# Reshaping a minibinder for a tail assembly chaperone

The target is a tail assembly chaperone: MALKNYKLDGSPKAKVKIEGKTYDVDLGNITFVAEANSWAKRLSSFAGLANDEVMDNLTTLADEAHNIVAFALGEEAAEELIGKANRLNIYRLMKIVTILSDVYSDNDVISKVSELITQENSSMDE

The starting minibinder: SNDLKKLLIIFAFFILFGLMSDDEKEELIEKYYKLYKEIINPNATLEEFIKLLAEHSDYFEEYEKKKKKKKKKKN

Here is the predicted structure of the unmutated complex.
Amino acid sequence: MALKNYKLDGSPKAKVKIEGKTYDVDLGNITFVAEANSWAKRLSSFAGLANDEVMDNLTTLADEAHNIVAFALGEEAAEELIGKANRLNIYRLMKIVTILSDVYSDNDVISKVSELITQENSSMDE
Amino acid sequence: SNDLKKLLIIFAFFILFGLMSDDEKEELIEKYYKLYKEIINPNATLEEFIKLLAEHSDYFEEYEKKKKKKKKKKN
């Protein structure tokens, strides 16, 4: 009995230009939407903490942001866009994640996934 | 510092705003305006907060311009 070989086609893509360079955004990777949503909520919750607690968490937030960017752009593009010099540049990382969330919004991905995230968030708030 | 906390609040807003349906966006603006007042500036007006957001996001600036244009058409 021969094994059936299934072909997995690529995800739909959108293009974004960042600092003069064009990137392909993986619109089928809804992990970006879920993780970016969670990350954003953590950013706002940290604003309510003491300054030393915020600073203690910046490295973790930055590492998470890198992974989130990679969900949208792939690891190679994320490494190129962020780079060694900006690995802990939380301001730059917040801007990049914002740009990517705008791309997902402009391509109607958000209306469907936002419904799912809203349902999960209501459950977690309780 | 307050500068870092301000950036955390406004970029958290921008990310969530991009990830929401249009029906939820006005509620998010009000929620984050209240948070901004609580943590950053108790005396801020909504218009000052919206101006601050528009200064840091072209996407949000365009959203606000479209909203104002729709209000003028209705009036």
């Amino acid at each position: 009995m021969a094994l059936k070989n299934y072909k997995l086609d690529g995800s739909p893509k959108a293009k974004v230009k960042i600092e003069g360079k064009t990137y392909d955004v993986d619109l089928g990777n809804i992990t970006f939407v879920a993780e970016a949503n969670s990350w954003a909520k953590r950013l706002s919750s940290f604003a309510g903490l003491a300054n030393d607690e915020v600073m203690d968490n910046l490295t973790t937030l930055a590492d998470e942001a890198h992974n989130i960017v990679a969900f949208a752009l792939g690891e190679e593009a994320a490494e190129e866009l962020i780079g060694k010099a900006n690995r802990l540049n939380i301001y730059r990382l917040m801007k990049i994640v914002t740009i990517l969330s705008d791309v997902y919004s402009d391509n109607d991905v958000i209306s469907k996934v936002s419904e799912l995230i809203t349902q999960e968030n209501s459950s977690m708030d309780e | 510092s307050n500068d870092l906390k301000k950036l955390l609040i406004i970029f958290a807003f921008f990310i969530l705003f991009g990830l929401m349906s249009d029906d939820e966006k006005e509620e998010l603006i009000e929620k984050y305006y209240k948070l901004y007042k609580e943590i950053i500036n108790p005396n801020a007006t909504l218009e000052e907060f919206i101006k601050l957001l528009a200064e840091h996001s072209d996407y949000f600036e365009e959203y606000e311009k479209k909203k104002k244009k729709k209000k003028k058409k209705k009036n």

Every structure here is predicted, and the verdicts on binding are computed from those models, not measured.

## The binder's first and second helices

Round 1. True or false: changing the binder's isoleucine 9 to tryptophan and leucine 35 to tyrosine weakens predicted binding.

Prediction: True, it binds far less well. Ile9 rests on the target's Ala47, whereas Trp9 only grazes Ser44, and Tyr35 finds no lasting partner. The binder's Leu8 and Ile39 also lose Ala47, suggesting that the larger rings disturb a close fit. The starting design remains the running best.

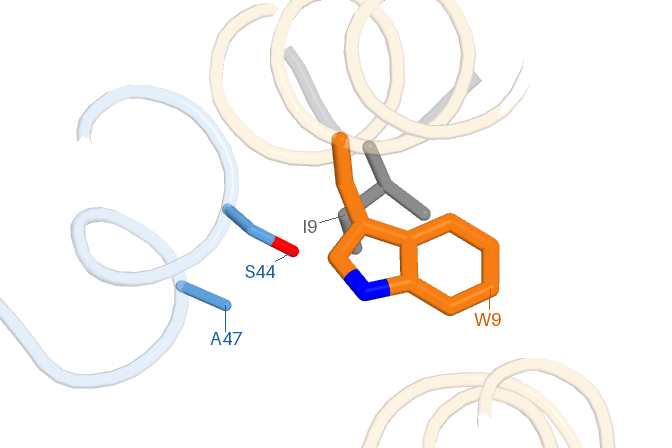
Isoleucine 9 to tryptophan, with the old side chain gray, the new one orange and the target's Ser44 and Ala47 blue. The close-ups each come from a single predicted structure, whose polar contacts are dashed; the text goes by what most predictions agree on, which may be fewer bonds.

Round 2. If I change the binder's leucine 8 to methionine and phenylalanine 11 to tyrosine, does predicted binding go down?

Prediction: No, it goes up. Met8 keeps the target's Leu43 and trades Phe46 and Ala47 for Val54. Tyr11 keeps Met94 and Lys95 and trades Tyr91 for Thr98. Flexible methionine and polar-tipped tyrosine may suit these surfaces better, though their contributions cannot be separated. Both changes enter the running best.

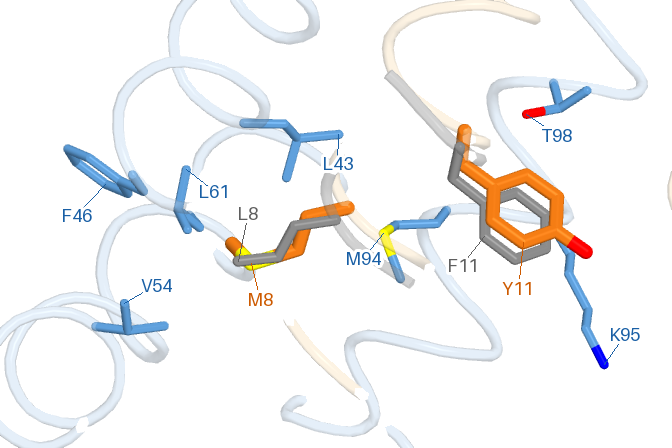
Leucine 8 to methionine and phenylalanine 11 to tyrosine, with target residues including Leu43, Val54, Met94 and Thr98.

Round 3. Does changing the binder's leucine 16 to histidine and glutamate 24 to serine raise, lower or preserve predicted binding?

Prediction: It lowers it sharply. His16 keeps leucine's contacts with the target's Asn37, Ala40 and Lys41 and adds hydrogen bonding to Asn37, while position 24 has no stable contact either way. The binder's Tyr32 loses its hydrogen bond to the target's Ser44. Burying a polar ring may cost more than its bonds repay.

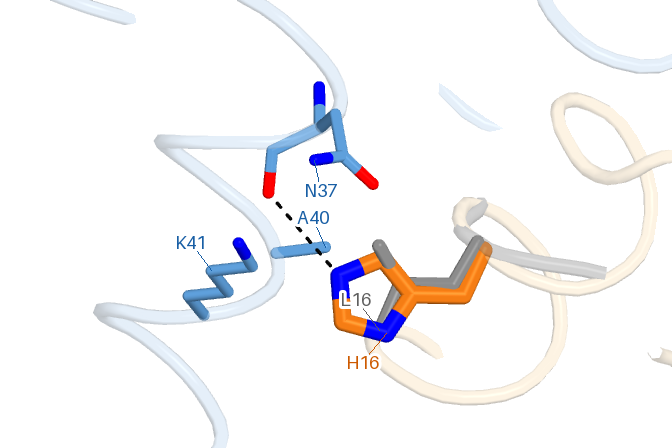
Leucine 16 to histidine, beside the target's Asn37, Ala40 and Lys41.

## The flanks of the interface

Round 4. Is predicted binding enhanced by changing the binder's glutamate 24 to histidine and isoleucine 39 to threonine?

Prediction: No, it is essentially unaltered. His24, like the glutamate, makes no lasting contact. The smaller Thr39 gives up the target's Gly48 but holds Ala47. The running best stays as it is.

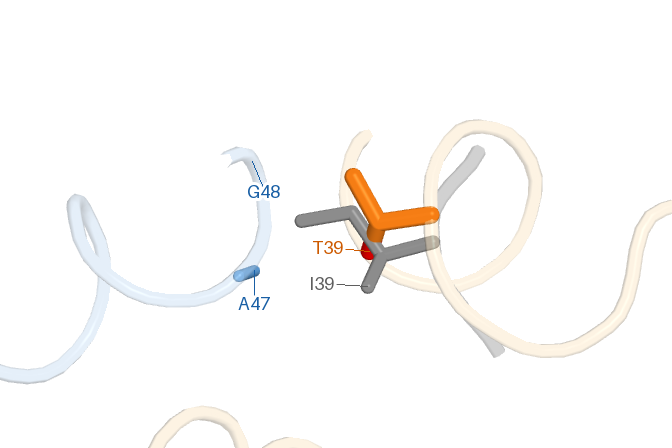
Isoleucine 39 to threonine, near the target's Ala47 and Gly48.

Round 5. Would one anticipate weaker binding than the running best after changing the binder's leucine 4 to methionine and glutamate 24 to isoleucine?

Prediction: Yes, much weaker binding is anticipated, and the model cannot place the binder reliably. In the running best, Leu4 lies against the target's Tyr91 and Glu24 has no regular partner. Those contacts do not explain so large a loss.

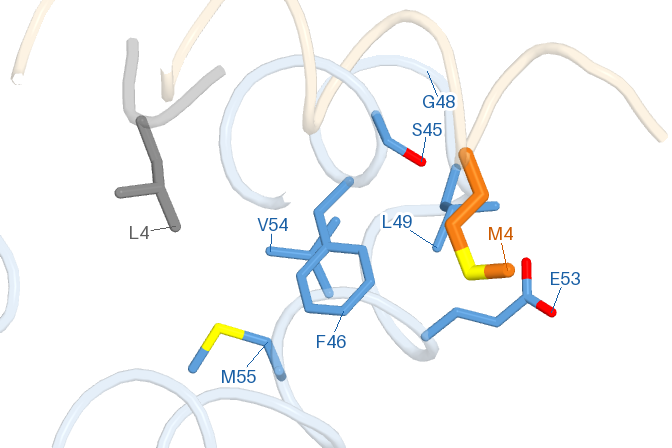
Leucine 4 to methionine, laid onto the earlier design's pose, with target residues including Phe46, Leu49 and Val54.

Round 6. Choose one label for changing the binder's isoleucine 39 to serine: beneficial, detrimental or neutral.

Prediction: Neutral. Like threonine, serine keeps the target's Ala47 and loses Gly48, so a large hydrophobic side chain seems unnecessary here. The running best keeps Ile39.

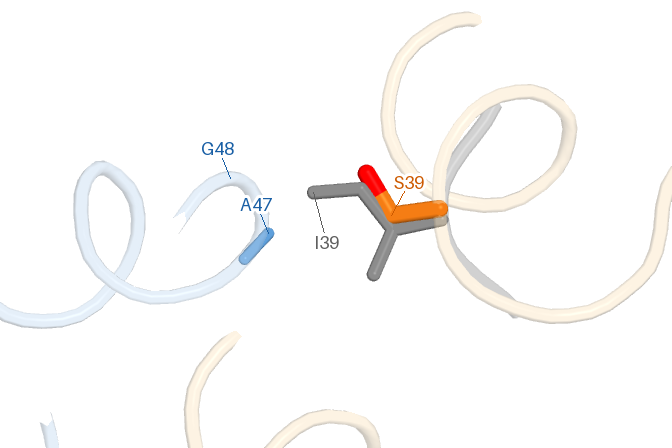
Isoleucine 39 to serine, near the target's Ala47 and Gly48.

Round 7. True or false: with the binder's glycine 18 changed to arginine, predicted binding falls below the running best.

Prediction: False; it binds better now. Gly18 offers only a backbone hydrogen bond to the target's Ser105. Arg18 keeps it, adds further hydrogen bonding there, lies along Ser101, Asp102 and Ser105, and forms salt bridges with Asp102 and Asp106. A long, positive side chain suits this acidic patch, apparently outweighing the hydrogen bonds lost by the binder's Ile15 and Tyr59. Arg18 joins the running best.

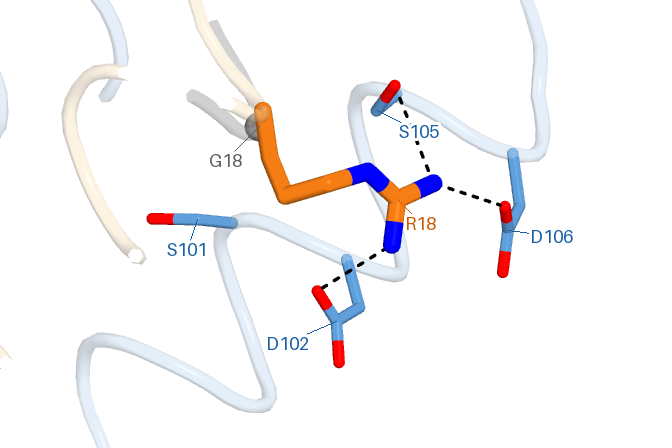
Glycine 18 to arginine, with the target's Ser101, Asp102, Ser105 and Asp106.

Round 8. If I change the binder's lysine 5 to leucine and leucine 19 to alanine, does predicted binding go down?

Prediction: Yes, it drops steeply. Leu5 still touches the target's Ala47 but cannot reproduce lysine's hydrogen bonds to Asn51 and the Leu49 backbone. Ala19 loses leucine's packing against Ala36, Asn37 and Ser101, and merely brushes Ser105 and Ile110. Either loss could be responsible.

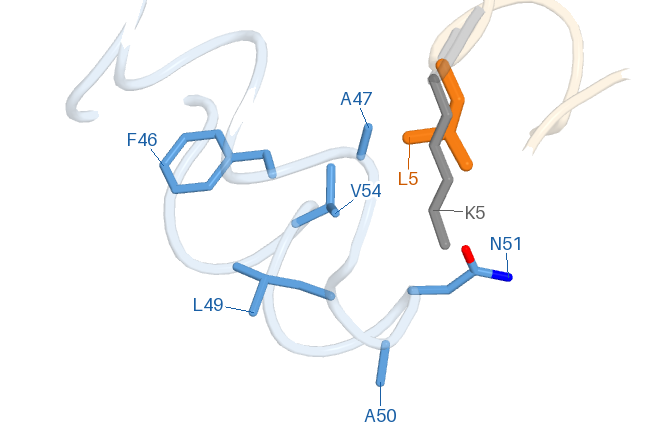
Lysine 5 to leucine, with target residues including Ala47, Leu49 and Asn51.

## The centre of the interface and the adjoining loop

Round 9. Does changing the binder's alanine 12 to glutamine and leucine 35 to phenylalanine raise, lower or preserve predicted binding?

Prediction: It lowers it greatly, leaving no trustworthy bound arrangement. Ala12 nestles against the target's Ala40, Leu43 and Ser44, where glutamine probably lacks room. Leu35 only skims Ser44, but its larger replacement may share the blame.

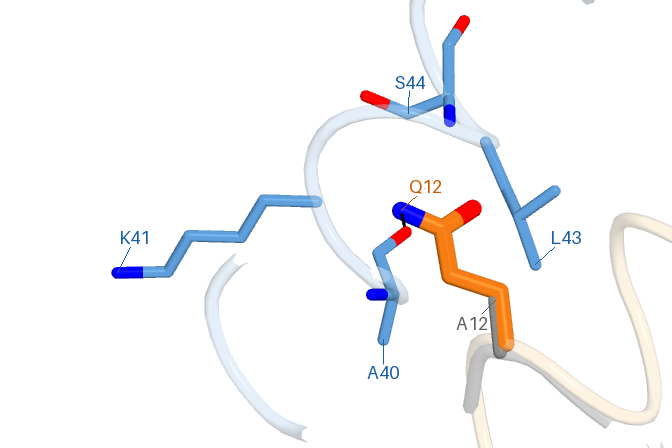
Alanine 12 to glutamine, with the target's Ala40, Lys41, Leu43 and Ser44.

Round 10. Is predicted binding enhanced by changing the binder's methionine 20 to tryptophan and serine 21 to histidine?

Prediction: No, it is much the same. The original loop residues hardly reach the target. Trp20 hydrogen bonds to its Asn37 and touches Asn121, and His21 settles against Ser114. These peripheral contacts seem to add little, and neither change is kept.

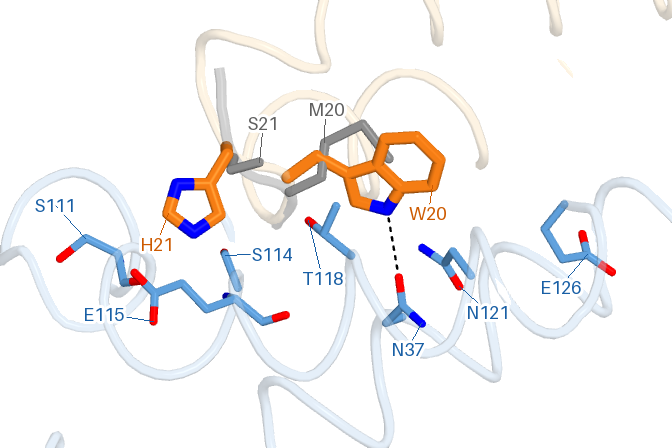
Methionine 20 to tryptophan and serine 21 to histidine, with target residues including Asn37, Ser114 and Asn121.

Round 11. Would one anticipate weaker binding than the running best after changing the binder's isoleucine 15 to arginine?

Prediction: Yes, far weaker binding is anticipated, with no dependable placement on the target. Ile15 sits among the target's Ala36, Trp39, Ala40, Val97 and Thr98. Arginine would likely bury a charge in this mostly hydrophobic pocket, with no acidic partner like those at binder position 18.

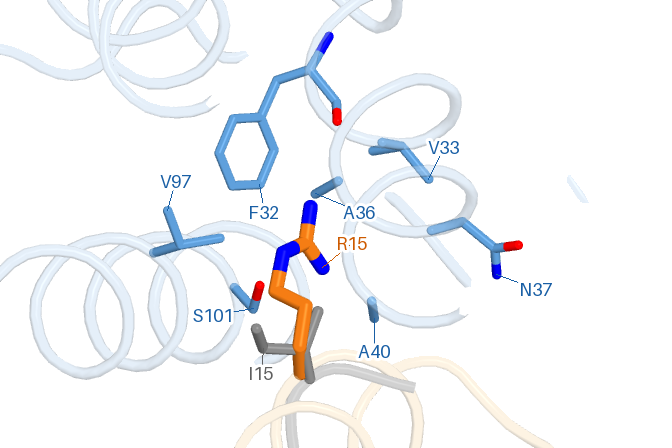
Isoleucine 15 to arginine, laid onto the earlier design's pose, with target residues including Ala36, Ala40 and Val97.

Round 12. Choose one label for changing the binder's methionine 8 to valine and serine 21 to histidine: beneficial, detrimental or neutral.

Prediction: Detrimental. Val8 keeps the target's Leu43 and Phe46, both touched by Met8 in the running best, but exchanges Val54 for Met94. His21, like the serine, only brushes Ser114. Since His21 was tolerated in round 10, the shorter reach of valine is the likelier cause.

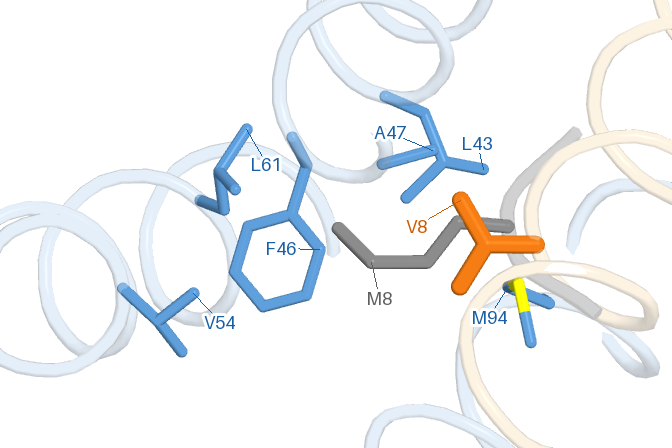
Methionine 8 to valine, with target residues including Leu43, Phe46, Val54 and Met94.

Round 13. True or false: changing the binder's tyrosine 11 to isoleucine and isoleucine 15 to methionine weakens predicted binding.

Prediction: True, it binds far less well, and its position on the target becomes uncertain. The pair removes the ring covering the target's Met94, Lys95 and Thr98 and reshapes the side chain in the pocket beside Trp39. Both replacements are hydrophobic, so shape probably matters too.

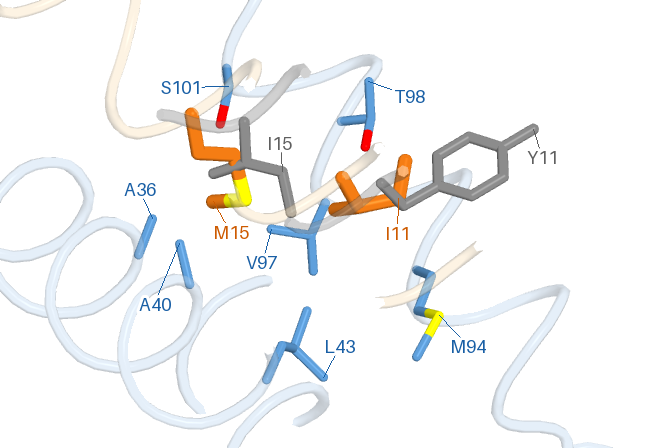
Isoleucine 15 to methionine and tyrosine 11 to isoleucine, with target residues including Ala36, Met94, Val97 and Thr98.

## The binder's fourth helix

Round 14. If I change the binder's aspartate 58 to glycine, does predicted binding go down?

Prediction: No, it holds steady. Neither residue keeps contact with the target. Glycine can loosen a helix, but no cost shows here. The change is not kept.

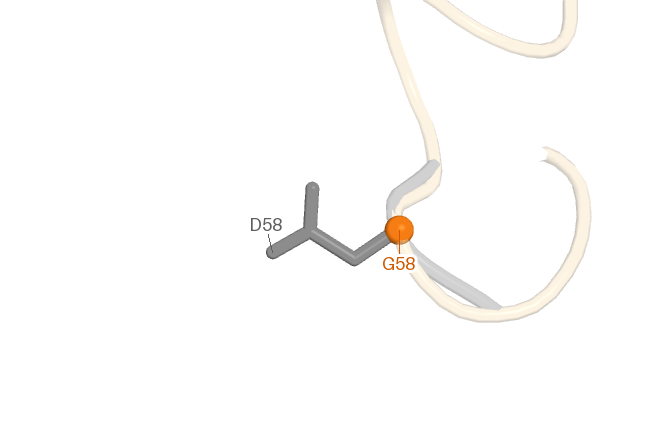
Aspartate 58 to glycine, with no target residue close enough to draw.

Round 15. Does changing the binder's lysine 68 to arginine raise, lower or preserve predicted binding?

Prediction: It preserves it. One positive side chain replaces another, and neither engages the target. Lys68 stays in the running best.

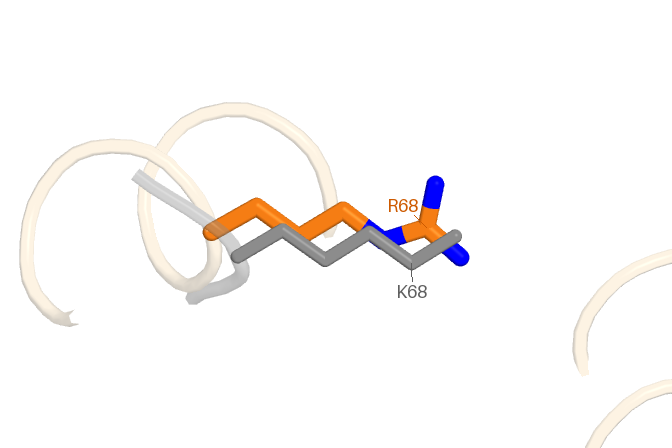
Lysine 68 to arginine, with no target residue near enough to show.

## The binding face and the scaffold around it

Round 16. Is predicted binding enhanced by changing the binder's tyrosine 11 to phenylalanine and leucine 16 to phenylalanine?

Prediction: No, it is greatly diminished. Phe11 keeps the target's Met94 and Lys95 but loses Thr98, while Phe16 touches Asn37, Ala40 and Lys41 just as leucine does. The contacts explain little. Phe11 is the starting residue, which makes the rigid ring at position 16 a plausible suspect.

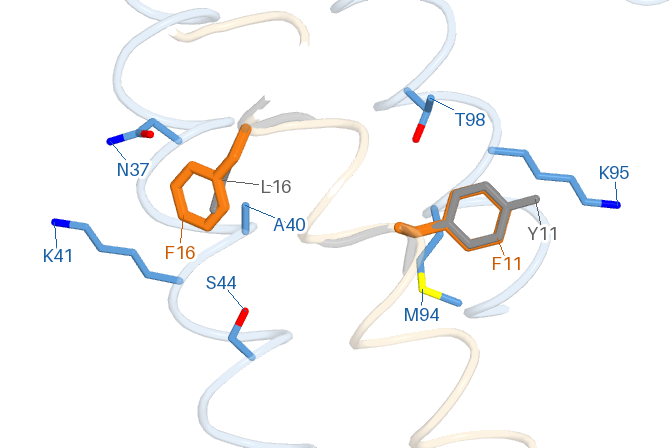
Leucine 16 and tyrosine 11, each changed to phenylalanine, with target residues including Asn37, Lys41, Met94 and Thr98.

Round 17. Would one anticipate weaker binding than the running best after changing the binder's tyrosine 59 to glycine?

Prediction: Yes, weaker binding is anticipated. Neither Tyr59 in the running best nor Gly59 holds on to the target, so interface contacts offer no explanation. Losing a large side chain may unsettle the binder's own fold.

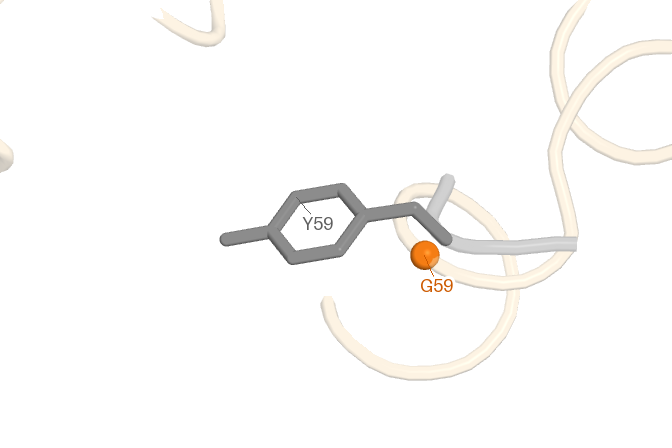
Tyrosine 59 to glycine, with no target residue within drawing range.

Round 18. Choose one label for changing the binder's tyrosine 11 to proline and methionine 20 to leucine: beneficial, detrimental or neutral.

Prediction: Strongly detrimental, with no convincing bound arrangement. Proline removes the ring that lies on the target's Met94, Lys95 and Thr98, and it tends to break helices. That seems a likelier cause than replacing Met20, which only grazes the target's Ile110.

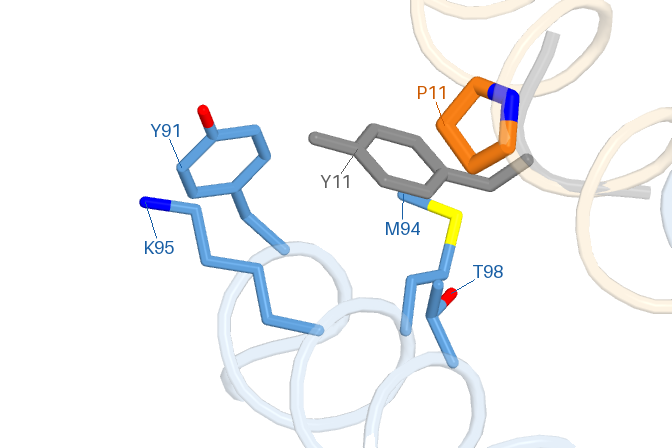
Tyrosine 11 to proline, with the target's Tyr91, Met94, Lys95 and Thr98.

Round 19. True or false: changing the binder's tyrosine 11 to phenylalanine and leucine 16 to tyrosine weakens predicted binding.

Prediction: True, it binds far less well. Phe11 trades the target's Thr98 for Tyr91. Tyr16 keeps leucine's partners and adds a hydrogen bond to the Lys41 backbone, but the binder's Leu19 loses the target's Ala36. Histidine, phenylalanine and tyrosine at position 16 all accompany large predicted losses, suggesting that rings fit poorly, although none is tested alone.

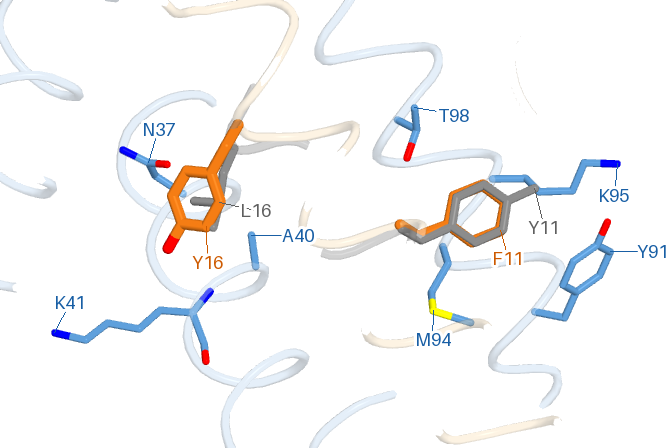
Leucine 16 to tyrosine and tyrosine 11 to phenylalanine, with target residues including Asn37, Lys41, Tyr91 and Met94.

## What this target wants from a binder

The overall best comes from round 7 and carries leucine 8 to methionine, phenylalanine 11 to tyrosine and glycine 18 to arginine. It is predicted to bind better than the starting design, with a confidently modelled interface.

Its sequence: SNDLKKLMIIYAFFILFRLMSDDEKEELIEKYYKLYKEIINPNATLEEFIKLLAEHSDYFEEYEKKKKKKKKKKN

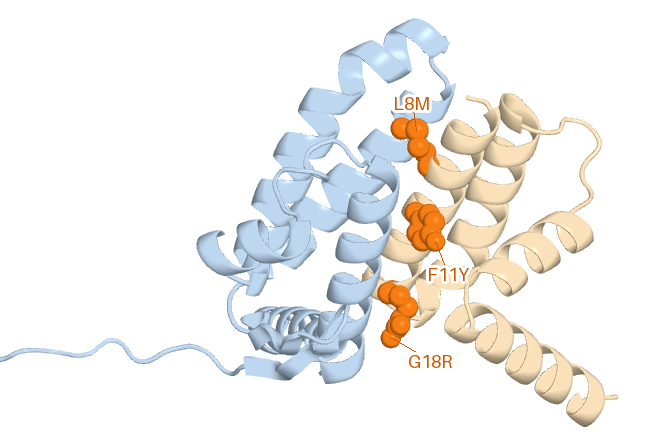
The whole final complex, with the target pale blue, the binder pale orange and the side chains that differ from the start as orange spheres.

The predictions favor a closely fitted first helix with a hydrophobic centre. On the binder, that means a long, flexible Met8 reaching the target's Val54, an aromatic Tyr11 over Met94 and Lys95, a small Ala12 against Ala40 and Leu43, and Ile15 in the pocket by Trp39 and Val97. Leucines at binder positions 16 and 19 complete the packing around the target's Asn37.

At the ends of that helix, the predictions favor polar partners: the binder's Arg18 for the target's Asp102 and Asp106, and probably its Lys5 for Asn51 and the Leu49 backbone. Binder positions 20, 21, 39, 58 and 68 tolerate the replacements tried but offer no predicted gain.

The predictions argue against a charge at binder position 15, and against glycine at 59 even without a target contact there. Less certainly, because these changes come in pairs, they also disfavor bulk at 9, 12 and 35, rings at 16, shorter side chains at 8 and 19, and losing the ring at 11.